# Designing a nanobody against a Nocardioides three-helix bundle

The target is a three-helix bundle dimerization domain-containing protein from Nocardioides sp.

Target sequence: MATMTEPEMVALVTTRLHDRLPDFSPRQIEEEVVAVLSTFAASKVRSFLPILVERQALMRLHGLSGRDGAEPPQDAQSI

Starting nanobody, numbered sequentially along the chain: QVQLVESGGGLVQAGGSLRLSCAASGSNGDISGMGWYRQAPGKQRDFLAVILYGGSAIYADSVKGRFTISRDNAKNTAYLQMNSLKVEDTAVYYCAALLFRDSLEWYWGQGTQVTVSS

All structures and binding effects here are computed predictions rather than measurements.

## In and around CDR2

How should a binder mutant with Y to K at position 53 and G to K at position 54 rank against the parent, the best design so far? Far below it in predicted binding. In the parent's CDR2, Y53 rests against target P26, and both residues hydrogen bond to target E30 through the backbone. The mutant has no reliable pose. Two long, charged side chains may fit poorly here, even beside an acidic residue.

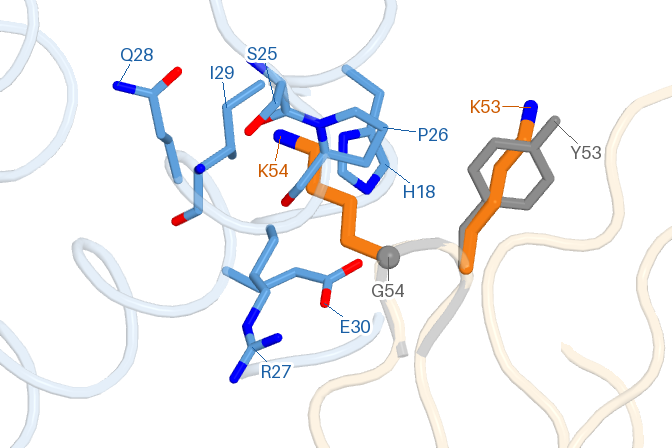
Y to K at position 53 and G to K at position 54, overlaid on the parent's pose near target P26, R27 and E30, with old side chains gray, new ones orange and target residues blue. Dashes in these pictures mark polar contacts in a single prediction; the text counts only contacts that most of the models share.

Suppose G to M at position 54 and F to L at position 100 were introduced. What would happen to binding? It would probably weaken sharply. The swaps add bulk where G54 meets target E30 and remove the CDR3 ring that lies against target H18. The model cannot place this mutant with confidence, and either swap could be responsible.

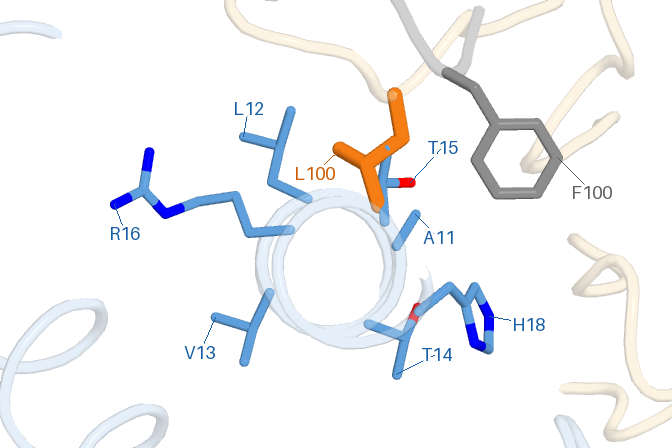
F to L at position 100, overlaid on the parent's pose near target T15 and H18.

What is the verdict on Y to W at position 53? Detrimental, by prediction. Tryptophan is still aromatic, but no dependable pose emerges to show it replacing tyrosine against target P26. Aromatic rings often stack well on proline, so the larger ring's shape or the missing hydroxyl may be the difficulty.

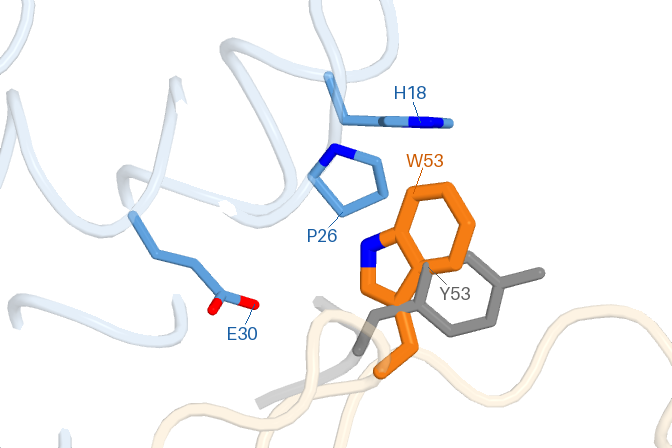
Y to W at position 53, with target H18, P26 and E30.

Would ordering S to T at position 56 give me a better binder? Yes, a better one is predicted. Like serine, threonine touches target E30 and hydrogen bonds to it through both side chain and backbone. Elsewhere, binder F100 gains contact with target T15. The unchanged local contacts do not explain the gain, though the extra methyl group may steady the loop. This mutant becomes the parent.

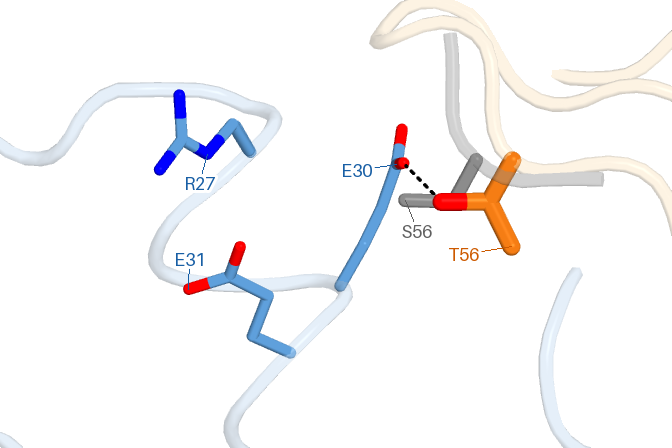
S to T at position 56, with target R27, E30 and E31.

## CDR1 and the CDR2 turn

Does S to R at position 32 leave the target bound more firmly than the parent does? No, less firmly, the model predicts. S32, in CDR1, sits against target T15 and hydrogen bonds to it, whereas arginine only grazes it. Binder W106 gains a hydrogen bond to target E8, but binder Y37, L98 and F100 lose their packing against target E8, A11 and H18, respectively. The long side chain seems to unsettle the wider interface.

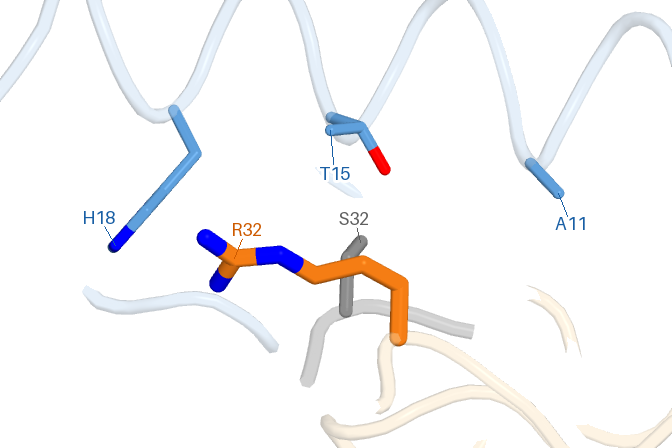
S to R at position 32, with target A11, T15 and H18.

Were the binder to carry G to S at position 54 and T to I at position 56, how would it fare? Likely better than the parent. S54 keeps the backbone hydrogen bond to target E30 and adds a side-chain one, along with packing and a backbone bond to target R27. I56 gives up threonine's hydrogen bonds but lies against target R27, E30 and E31, plausibly along their nonpolar stems. Binder L52 also reaches target V10.

The two positions appear to divide the work, one polar and one greasy, though neither swap can be credited alone. Both are carried forward in the new parent.

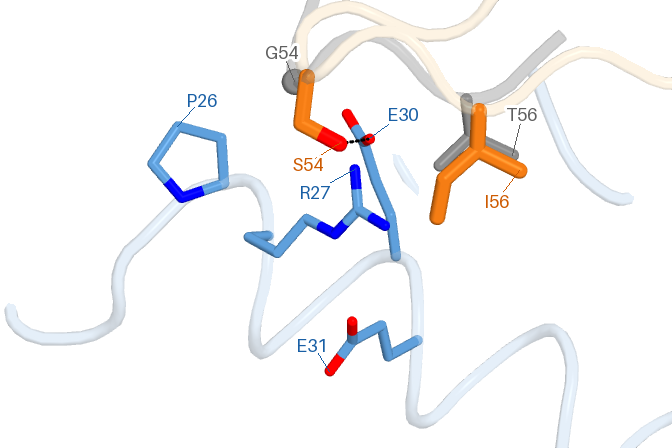
G to S at position 54 and T to I at position 56, with target P26, R27, E30 and E31.

Where should S to H at position 54 rank? Far below the parent in computed binding. Serine's close contacts with target R27 and E30 give way to an uncertain pose. Histidine can also form hydrogen bonds, so the likelier problem is that its ring is too large for this turn.

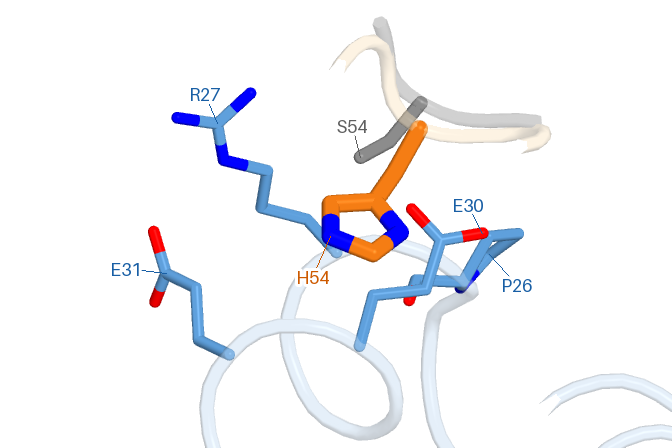
S to H at position 54, overlaid on the parent's pose near target R27 and E30.

## Across the CDR3 and CDR2 contacts

Suppose the binder took F to Y at position 100 and W to N at position 106. How would binding respond? It would probably fall steeply. In the parent's CDR3, F100 covers target T15 and H18, while W106 covers target E8 and A11. The mutant finds no convincing placement. Both swaps make these contacts more polar, and asparagine also offers much less surface, but their effects cannot be separated.

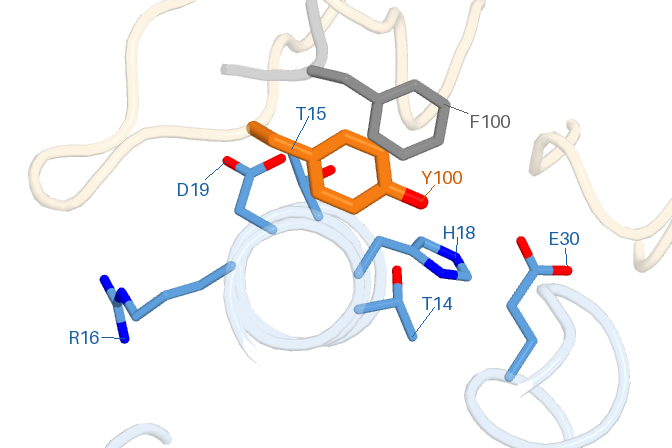
F to Y at position 100, overlaid on the parent's pose near target T15, H18 and D19.

What is the call on S to V at position 32 with S to D at position 54? Strongly detrimental, according to the model, which settles on no clear pose. Valine lacks the hydroxyl that bonds to target T15. Aspartate puts a negative charge where serine bonds to target E30, which could repel it despite target R27 nearby. Either change might account for the loss.

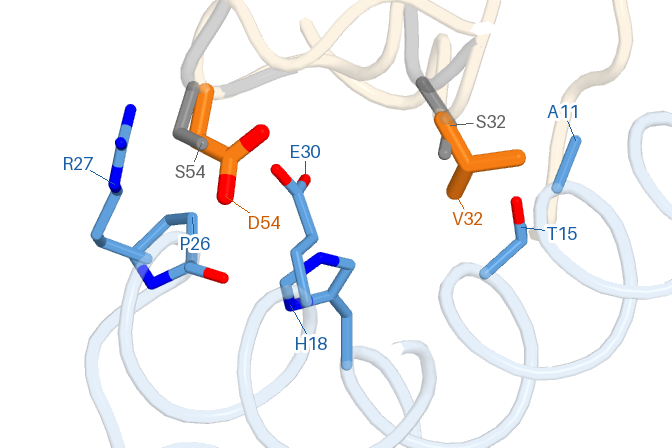
S to V at position 32 and S to D at position 54, overlaid on the parent's pose near target T15, R27 and E30.

Would ordering S to N at position 54 with I to H at position 56 get me a better binder? No, a much worse one is expected. Both original residues fit against target R27 and E30, and the mutant's placement is unresolved. Asparagine may crowd the turn, or histidine's flat, polar ring may substitute poorly for isoleucine's branched hydrocarbon.

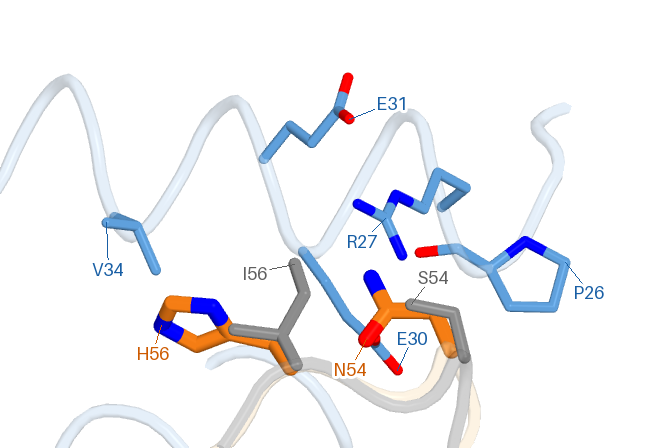
S to N at position 54 and I to H at position 56, overlaid on the parent's pose near target R27, E30 and E31.

I'm curious whether L to G at position 104 makes the binder hold the target more firmly. No, about as firmly, by prediction. L104, in CDR3, leans on target T15 and R16, while glycine merely brushes target L12. Framework residue F47 of the binder picks up contact with target E8. Losing a whole side chain at so little cost suggests that its contacts contribute little. The parent keeps its leucine.

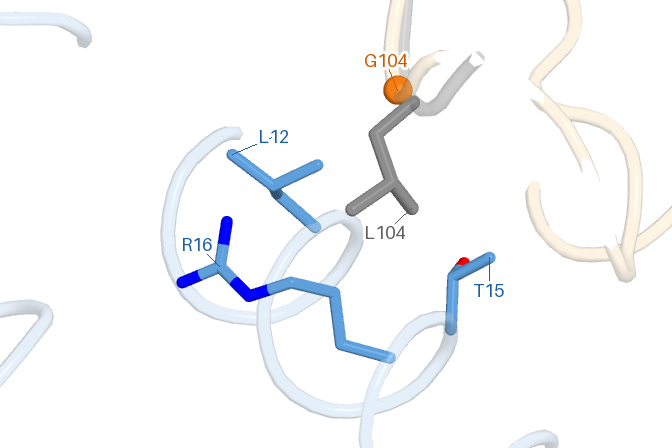
L to G at position 104, with target L12, T15 and R16.

How would a binder carrying L to V at position 52 and S to R at position 54 fare? Likely far worse than the parent. L52 spans target V10, A11 and E30, and the shorter valine may not reach them all. Arginine could pair with target E30 in principle, but it brings bulk and a positive charge beside target R27. With no trustworthy pose, both explanations remain open.

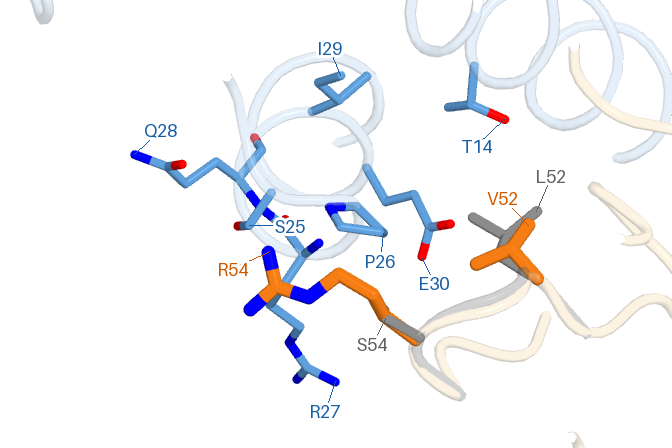
L to V at position 52 and S to R at position 54, overlaid on the parent's pose near target T14, R27 and E30.

## The contact with target P26

How should Y to L at position 53 rank against the parent? Far below it in predicted binding. Tyrosine lies against target P26, with its backbone bonded to target E30, but the leucine mutant cannot be positioned reliably. Hydrophobicity alone seems insufficient, and a flat ring may matter.

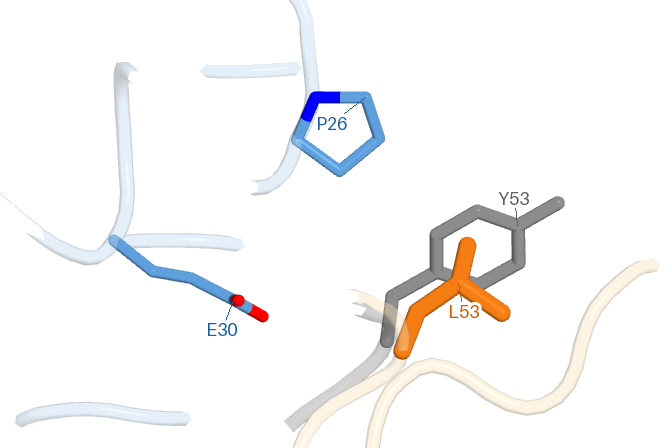
Y to L at position 53, with target P26 and E30.

Suppose Y to K at position 53 were introduced by itself. What would binding do? It would probably weaken greatly. Flexible, charged lysine offers target P26 no ring, and again the pose is uncertain. This swap is thus harmful in the model even without a second lysine beside it. Of the replacements tried here, aromatic tryptophan costs least.

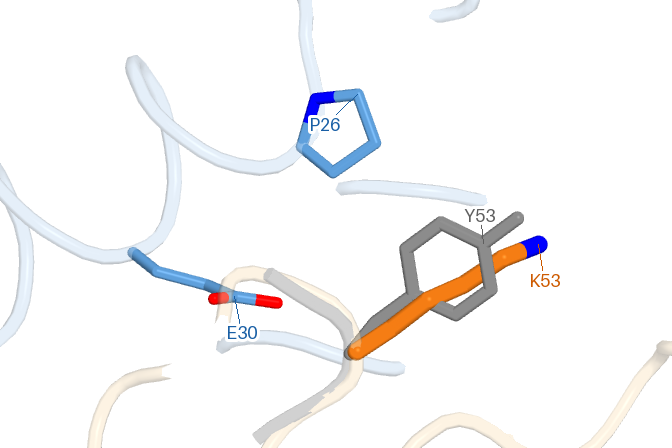
Y to K at position 53, overlaid on the parent's pose near target P26 and E30.

## Along the target helix from A11 to D19

What is the verdict on S to R at position 32 with L to W at position 98? Severely detrimental, in the prediction. S32 bonds to target T15, and L98, in CDR3, nestles against target A11 and L12. The mutant has no well-defined pose. Arginine alone was unfavorable in an earlier parent, and tryptophan may add crowding against the same helix.

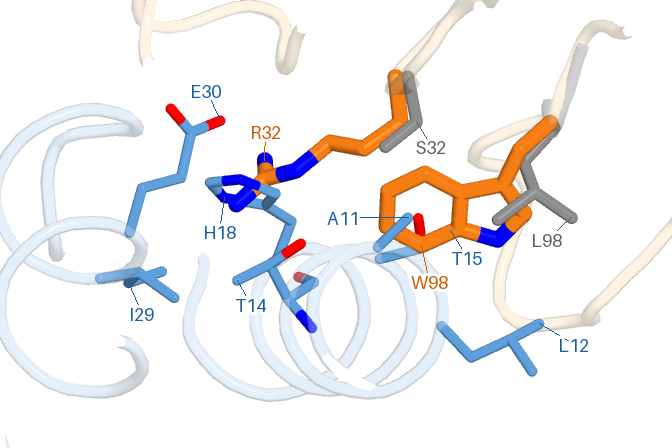
S to R at position 32 and L to W at position 98, overlaid on the parent's pose near target A11, L12 and T15.

Would ordering L to Y at position 98 with F to L at position 100 give me a better binder? No, the model expects a far worse one and cannot place it securely. The swaps add a ring at target A11 and L12 and remove one at target T15 and H18. Each site may need its own shape, although this pair cannot show which matters more.

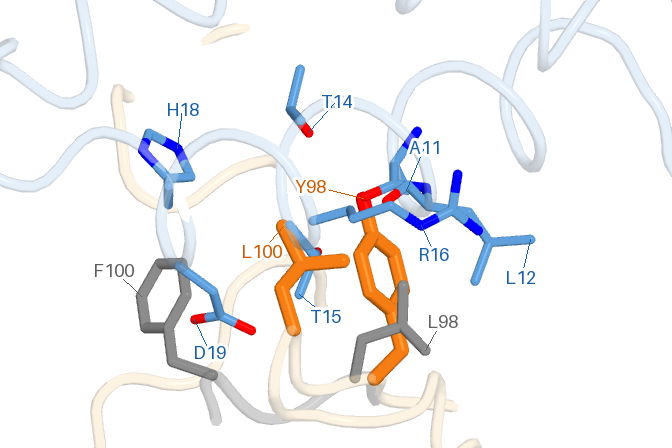
L to Y at position 98 and F to L at position 100, overlaid on the parent's pose near target A11, L12, T15 and H18.

Do L to N at position 52 and F to Y at position 100 leave the target bound more firmly? No, much less firmly, by prediction, with the pose left in doubt. Asparagine puts a polar amide where leucine meets nonpolar target V10 and A11, which could be costly to bury. Tyrosine adds a hydroxyl near target H18, but it is never tested alone, so the cause stays uncertain.

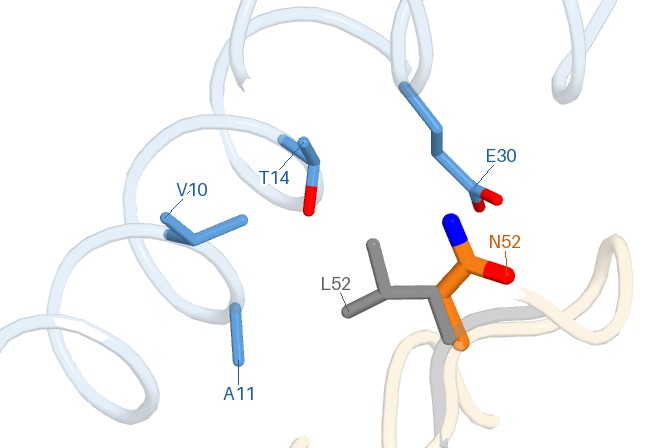
L to N at position 52, overlaid on the parent's pose near target V10, A11 and E30.

Were the binder to carry F to L at position 100 and L to A at position 104, how would it do? Likely worse than the parent. L100 keeps contact with target H18 but loses T15, and A104 makes no lasting contact where leucine met target T15 and R16.

Binder R101 loses its backbone hydrogen bond to target D19, and binder W106 leaves target E8. New contacts from binder F47 to target E8 and binder L98 to target T15 apparently do not compensate. Since glycine is tolerated at position 104, the lost ring is a plausible cause, though it is not isolated.

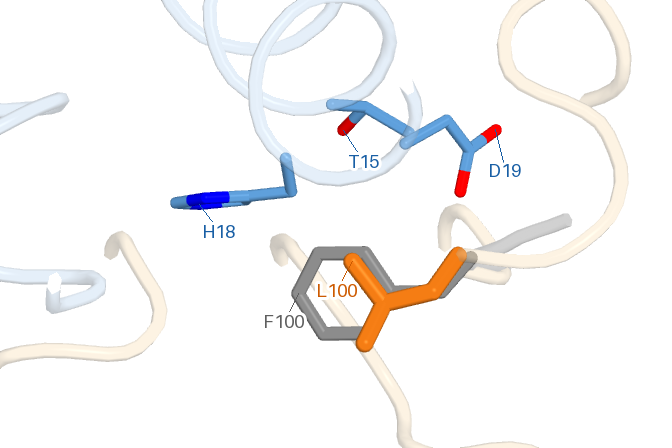
F to L at position 100, with target T15, H18 and D19.

## The whole interface

The best design carries G to S at position 54 and S to I at position 56, the latter reached through threonine. It is predicted to bind far better than the starting nanobody, with moderate confidence in the modelled interface.

Final sequence: QVQLVESGGGLVQAGGSLRLSCAASGSNGDISGMGWYRQAPGKQRDFLAVILYSGIAIYADSVKGRFTISRDNAKNTAYLQMNSLKVEDTAVYYCAALLFRDSLEWYWGQGTQVTVSS

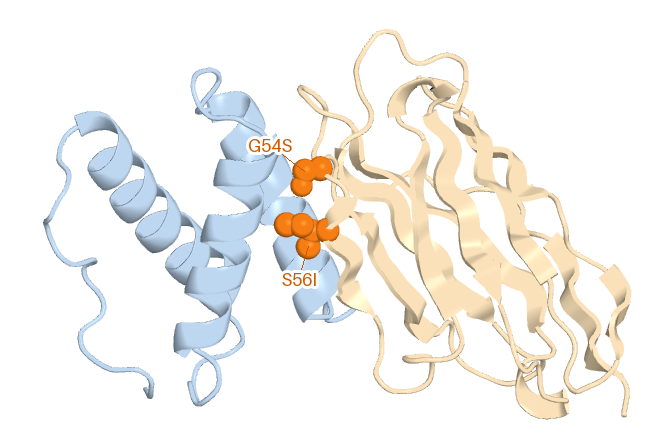
The whole final complex, with the target pale blue, the binder pale orange and side chains that differ from the start as orange spheres.

Around target P26, R27, E30 and E31, the predictions favor a closely fitted CDR2. That means tyrosine at binder position 53 against the proline, a small hydrogen-bonding serine at 54, and branched isoleucine beside it at 56.

Along the target helix from P7 to D19, they favor keeping the binder's nonpolar contacts: F47, V50 and I58 at target P7, L52 at V10 and A11, L98 at A11 and L12, F100 at T15 and H18, and W106 at E8 and A11. Support for these comes only from modelled contacts and paired swaps. Binder S32, Y37 and the R101 backbone supply hydrogen bonds to target T15, E8 and D19, respectively, while binder L104 appears dispensable.

The predictions argue against replacing Y53, putting arginine at position 32, or going larger than serine at position 54. Although the target displays charged residues here, every mutant that adds a charge is predicted to bind worse.